# Reading a minibinder's interface with CasB

The target was the CRISPR system CASCADE complex protein CasB.

Target sequence: MEDSKLNVYKETAKILRLLDNDRDKPSTKAIFANIRNSINKDSSVNMDALAFVFHNIPEEFLGSNKNLNDYEKAILTAVQMYALHQQAKVDTVLKLDYEEGEKKQNLGDALKTARDKEDDTKALDRRFNAMITSSNFDELSHHLRQMIKLLKAKSDVKVDYASLADDLYWFLKNQREGLKIKWSRSYYKFNKKEGDEKNAKQN

Starting minibinder: GEIRRFLFYYRLRREADGFEYTLEVEVELEDPDDGDLLEALKEFLRRFKREYREARGLDPDDNEDLDAGEFAFEFRELPPQ

Folding the sequences together gives this model.
């Protein structure tokens, strides 16, 4: 496949490491701020945020038209969510380092960590279900932003934002059902120890 | 239609040895919208990458990642001529 030469995960990870390695430098903090300010697009194109992201996207995938292509949308959105999550956090929120044999994390896995800490999961589940039933990328992006804000507020979990970019790219390539299944399996995975069923049944 | 002029500026200073390259370009656009500006930005950055590689003595068409370093970017509209 022509796209197999350029891996969305790999290229996003490079951008994320550039930001994360130097996240305490004033110049990098300015980049983070530009990226966060680009999320809502209230009135004008944020040229500074786009310049940073597009500079770091390989030329084959940097389109020459007036619109964002699927690679650009996926990578930009993932980098934006990382910047939103990282704001005001001392430790990195980025997960890119895996132990041998460790399964690659997806967003559902990260959100489950927040879910496991809730006494009442109803509000979180409702928001999650709204996100995975999105019919287009703009709708998904809106819900994703809200989910990241909740994840940030409710946990210290690290998120593999390169995995997120890859998943968003496949959503844009019309693999929506695959994404729904993947994230839902992770998010709703039963946790035997969290259930306390053995303790309850003993008495 | 109104012709408007914009300045694009990019500077990258290589962290490893301090090698620095700067590109400054004026672009004229007729009645530009956000899409026109986006397209201009992409063309400018593509040109910067090619020229940076060339200045480094690399193949300008090579898709290898650019060096880590300090960068500065500026975009602004220029006054009428």
């Amino acid at each position: 496949m022509e796209d197999s030469k350029l891996n969305v995960y790999k290229e996003t990870a490079k951008i994320l490491r550039l930001l994360d390695n130097d996240r305490d430098k004033p110049s990098t903090k300015a980049i983070f701020a530009n990226i966060r300010n680009s999320i809502n697009k209230d009135s004008s194109v944020n040229m500074d945020a786009l310049a940073f992201v597009f500079h770091n996207i390989p030329e084959e995938f940097l389109g020459s038209n007036k619109n964002l292509n699927d690679y650009e949308k996926a990578i930009l959105t993932a980098v934006q969510m990382y910047a939103l999550h990282q704001q005001a956090k001392v430790d990195t929120v980025l997960k890119l380092d895996y132990e041998e044999g460790e399964k690659k994390q997806n967003l559902g896995d990260a959100l489950k960590t927040a879910r496991d800490k809730e006494d009442d999961t109803k509000a979180l589940d409702r928001r999650f279900n709204a996100m995975i039933t999105s019919s287009n990328f703009d709708e998904l992006s809106h819900h994703l932003r809200q989910m990241i804000k909740l994840l940030k507020a409710k946990s210290d979990v690290k998120v593999d934002y390169a995995s997120l970019a890859d998943d968003l790219y496949w959503f844009l390539k019309n693999q929506r059902e695959g994404l729904k299944i993947k994230w839902s399996r992770s998010y709703y995975k039963f946790n035997k120890k969290e259930g306390d069923e053995k303790n309850a049944k003993q008495n | 239609g109104e012709i408007r002029r914009f300045l694009f500026y990019y500077r990258l200073r290589r962290e490893a040895d301090g090698f620095e390259y700067t590109l400054e370009v004026e672009v004229e656009l007729e009645d530009p919208d956000d899409g026109d500006l986006l397209e201009a930005l992409k063309e400018f950055l593509r040109r910067f990458k090619r020229e940076y590689r060339e200045a480094r003595g690399l193949d300008p068409d090579d898709n290898e990642d650019l060096d880590a370093g300090e960068f500065a970017f500026e975009f602004r509209e220029l006054p009428p001529q």

Every structure and every shift in binding here came from computation, with nothing measured at the bench.

## The binder's sheet and first helix

Let's begin with the bottom line on F71Q: predicted binding was essentially unaffected. On the binder's third strand, F71 had rested against the target's I31 and F52. Glutamine kept only F52, so an aromatic ring seemed dispensable here. The starting design remained the running best.

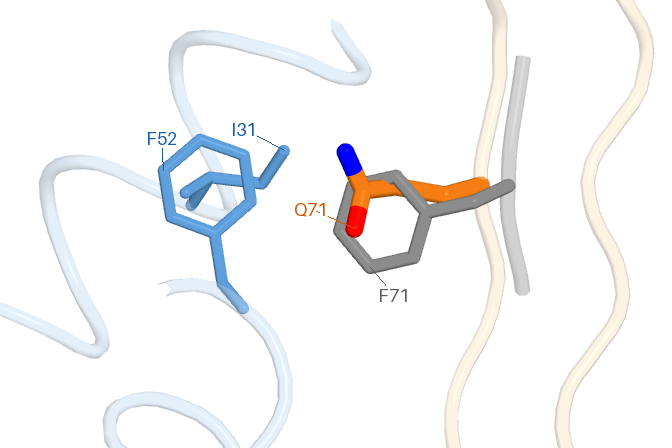
F71Q beside target I31 and F52, with the old side chain gray, the new one orange and target residues blue. Only one of the repeated predictions is pictured each time, with dashes for its possible hydrogen bonds; the discussion ignores those that don't recur across predictions.

As for L38I+L41V, this variant was predicted to bind much like the running best, and was set aside. Both edits lay in the first helix. Position 38 let go of target N67 and position 41 of target L50, but both still met target F54, perhaps preserving enough hydrophobic contact.

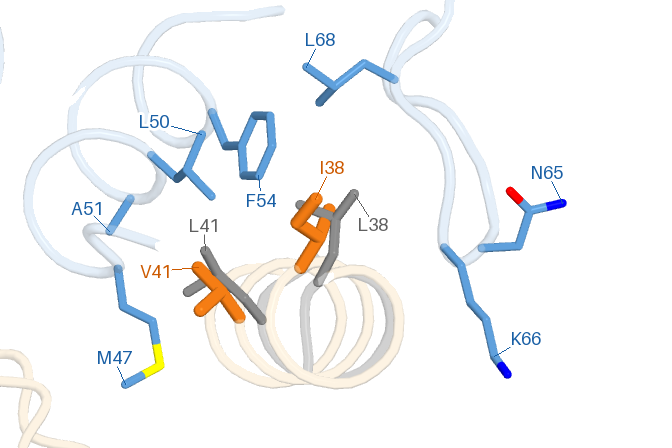
L38I+L41V among target M47, L50, A51, F54 and L68.

In the presence of F8Y, modelled binding appeared unaffected. On the first strand, F8 had leaned on target M47, whereas the more polar tyrosine hardly reached it. That contact alone apparently mattered little, and F8 stayed.

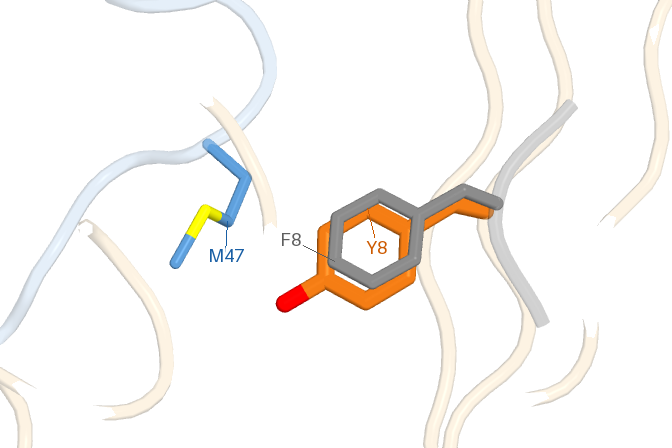
F8Y next to target M47.

The bottom line on R53H was no real change in predicted binding. The first helix's R53 had formed a salt bridge with target E59, while the shorter histidine found no lasting partner. The bridge looked expendable, though arginine was retained.

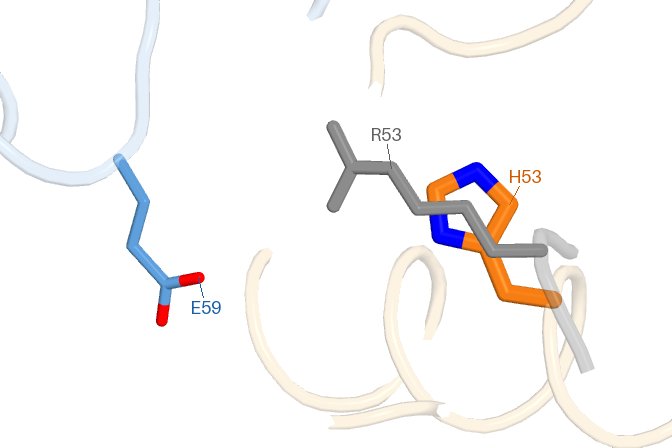
R53H near target E59.

Turning to E39P, the binder was expected to hold the target about as well as before. In the first helix, proline kept glutamate's contact with target K66 and added N65. Nearby, binder D33 gained a salt bridge to target K66, while binder K42 lost its hydrogen bond to the target's N67 backbone. These shifts may have balanced, and the edit was not kept.

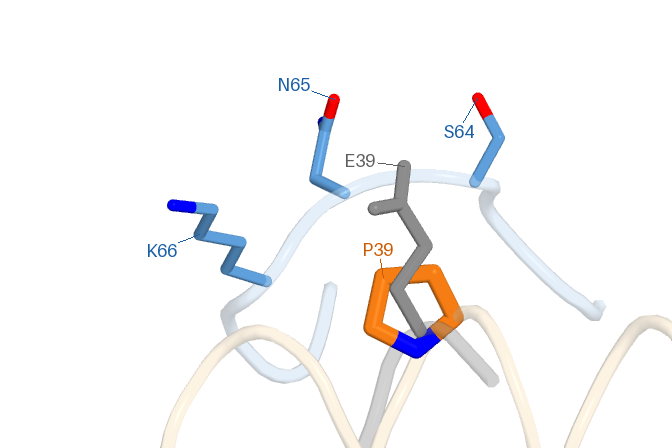
E39P alongside target S64, N65 and K66.

With G35Y+F75V present, predicted binding appeared greatly diminished. G35, in the first helix, had just grazed target K66, and F75, on the third strand, had lain against target M47. The variant could not be placed reliably on the target, so there were no new contacts to interpret. Crowding by tyrosine or lost packing from valine were both possible, and the pair was dropped.

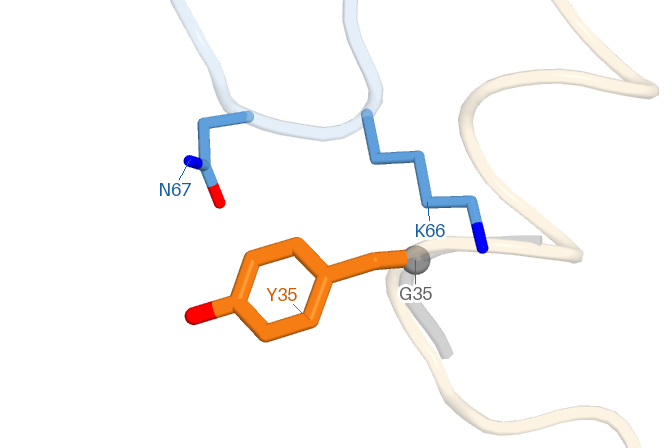
G35Y with target K66 and N67.

For F73V, the bottom line was poorer predicted binding. This third-strand phenylalanine had spanned target M47, D48 and A51, and valine reached only A51. Binder F8, L41 and F48 also lost contacts. The large ring probably helped seat the sheet against the target helix, and it stayed in the running best.

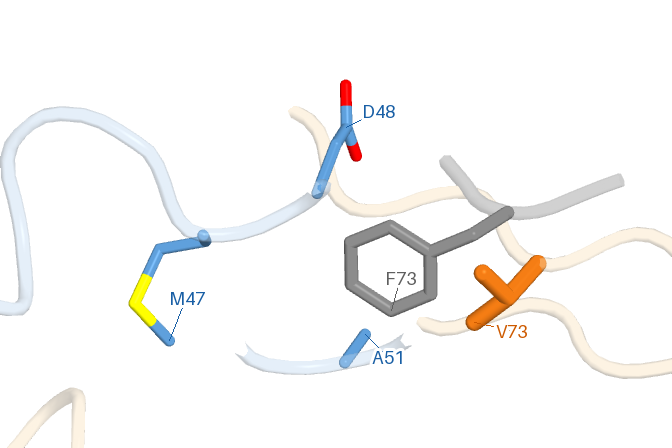
F73V facing target M47, D48 and A51.

As for L37Y+L45I, the variant was predicted to bind more tightly, and it became the running best. Both edits sat in the first helix. L37 had scarcely met target M47, whereas tyrosine settled against target S44, and binder D34 gained a hydrogen bond to the target's S43 backbone. Isoleucine at 45 touched target A51 and F54, just as leucine had. This comparison alone could not divide the credit.

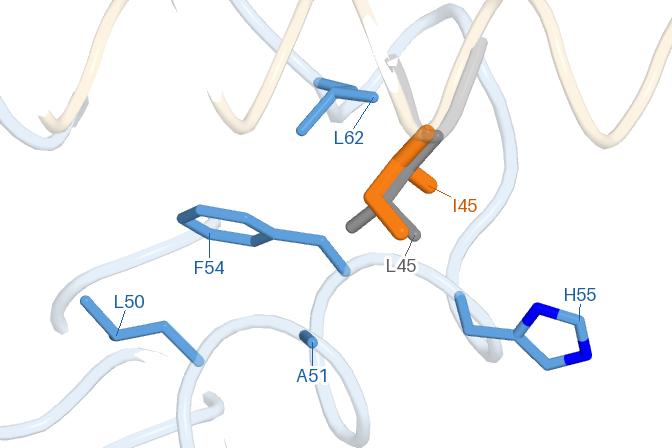
L45I amid target L50, A51, F54, H55 and L62.

## Around the target's M47 and H55

In the presence of F8G+L66A, computed binding appeared diminished, and neither edit went forward. Glycine gave up the first strand's contact with target M47, while alanine in the second helix barely reached target H55, where leucine had rested. Binder F73 lost M47 too. Reduced packing or a more flexible strand could have been responsible, but the edits were not tested separately.

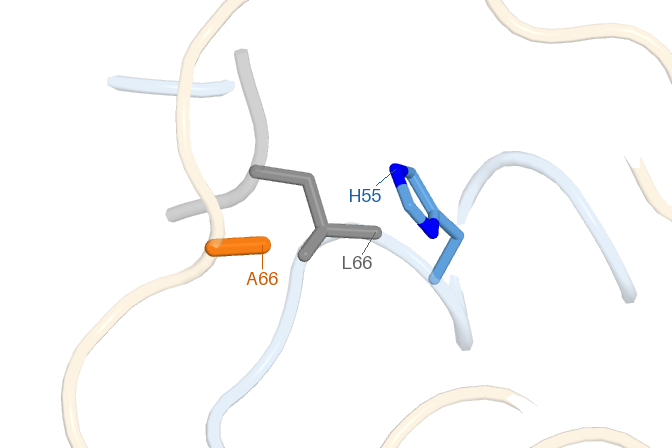
L66A beside target H55.

The bottom line on L41I+F73D was weaker predicted binding, so the running best stood. Isoleucine in the first helix kept leucine's target partners, M47, L50, A51 and F54. Aspartate at 73 lost the ring's contacts with target M47 and A51 and put a negative charge beside target D48. Given the F73V result, position 73 was the likelier cause, although L41I could not be excluded.

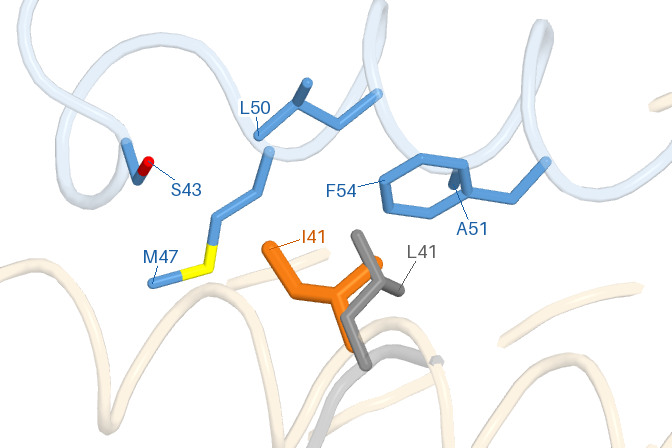
L41I surrounded by target S43, M47, L50, A51 and F54.

## The binder's second helix and the target loop around K66

Regarding D36R+L66F, the variant was modelled as binding much like the running best, and was not adopted. In the first helix, arginine replaced a salt bridge to target K66 with a pairing of positive charges. In the second, phenylalanine kept target H55 and extended to L18 and N56, while binder D65 lost its bridge to target K14. Extra packing may have offset less favorable charges, or neither edit mattered much.

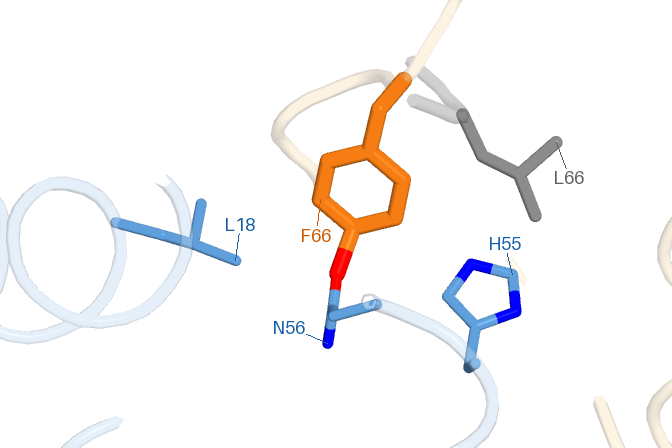
L66F with target L18, H55 and N56.

With K42R+E64D in place, predicted binding appeared enhanced, and both edits joined the running best. The first helix's K42 had already bridged to target E72 and hydrogen-bonded to N65 and the N67 backbone. Arginine kept the bridge and bonded to the backbone of target G63, N65 and N67, as suited its broad, donor-rich tip. In the second helix, E64 had lacked a steady partner, but D64 paired with target K14 as binder D65 released it. Either edit could have supplied the gain.

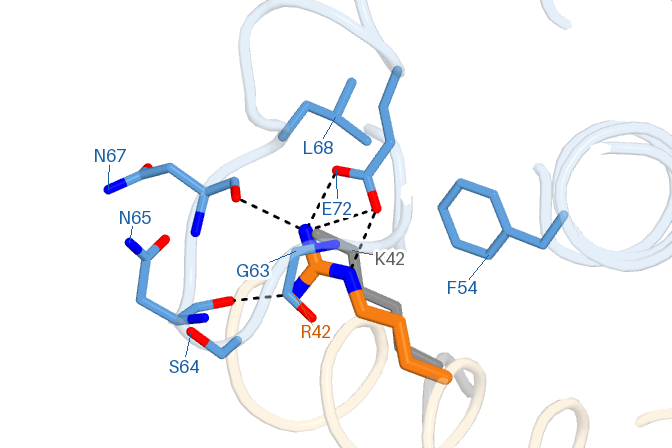
K42R among target F54, G63, N65, N67 and E72.

## The target's helical surface at E11, L18 and I31

For F71M, the bottom line was about the same predicted binding, and F71 stayed. Methionine on the third strand held target I31 and lost F52, the reverse of what we saw with glutamine. Apparently either contact could be spared.

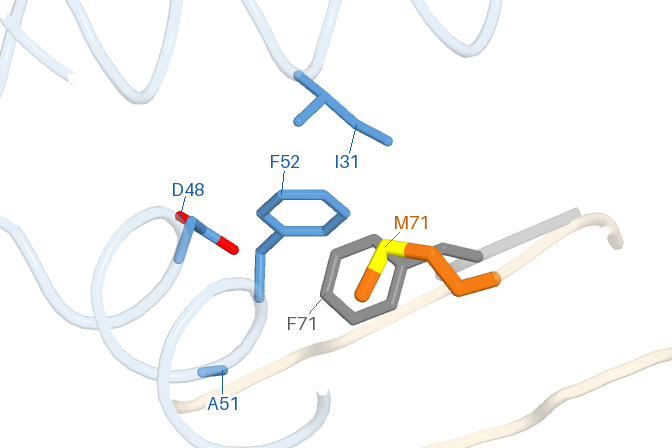
F71M near target I31, D48, A51 and F52.

As for D67R, the binder was predicted to grip the target more tightly, making this the running best. In the second helix, aspartate had only brushed target L18. Arginine formed a salt bridge with target E11, lay along K14, L18 and N56, and hydrogen-bonded to the N56 backbone. Its reach and reversed charge plausibly outweighed the cost of approaching the positive K14.

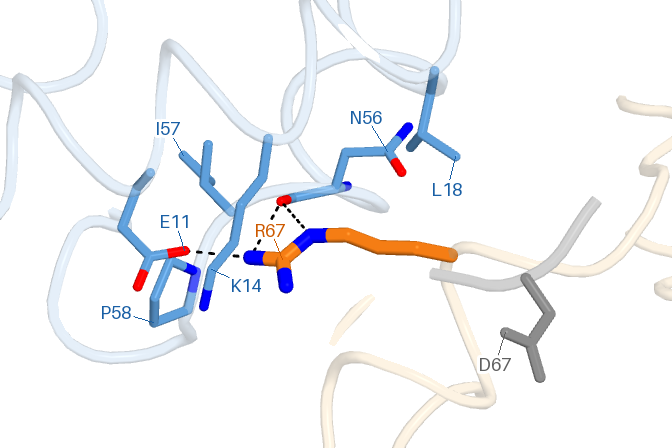
D67R near target E11, K14, L18 and N56, with the old binder laid onto the new pose.

## The edge at the target's S44

In the presence of Y37L, modelled binding appeared unaffected, so Y37 was retained. Restoring leucine in the first helix traded contact with target S44 for a faint touch on M47, and binder D34 lost its bond to the target's S43 backbone. This pointed to L45I as the source of the earlier paired gain, although the background had since changed and the contacts did not explain isoleucine's advantage.

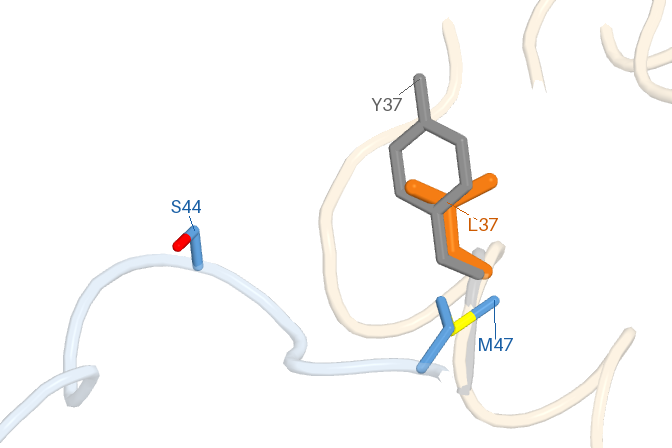
Y37L beside target S44 and M47.

## The interface as a whole

The best design overall carried L37Y+K42R+L45I+E64D+D67R. Its predicted binding was far better than that of the start, and its interface was modelled with confidence.

Final sequence: GEIRRFLFYYRLRREADGFEYTLEVEVELEDPDDGDYLEALREFIRRFKREYREARGLDPDDNDDLRAGEFAFEFRELPPQ

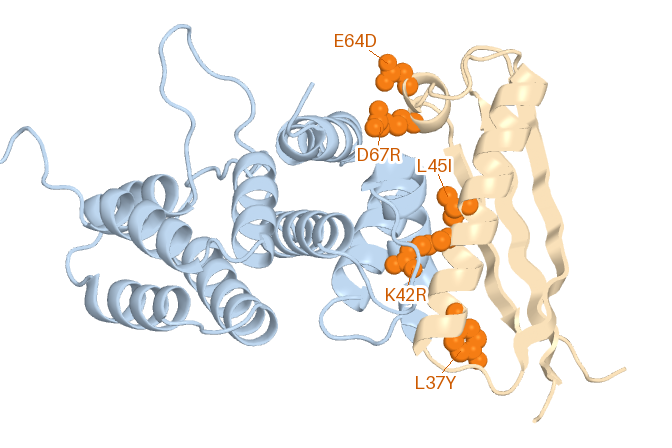
The final complex, with the target pale blue, the binder pale orange and side chains that differ from the start as orange spheres.

So what did this target want? The predictions favored a hydrophobic center, with aliphatic side chains at binder positions 38, 41 and 45 covering target F54 and its neighbors, probably with isoleucine at 45. They also favored a large aromatic ring at binder position 73, across target M47 and A51.

Around that center, they favored long, positive side chains that could reach both an acidic residue and the target backbone. Binder R67, facing target E11 and N56, was the clearest case. Binder R42, facing target E72 and the adjoining loop, was favored in combination with binder D64. Binder positions 37, 39, 53 and 71 tolerated the alternatives tried.

Finally, the predictions argued against a small or acidic residue at binder position 73, against trimming 8 and 66 together, and most strongly against combining a bulky residue at 35 with a smaller one at 75.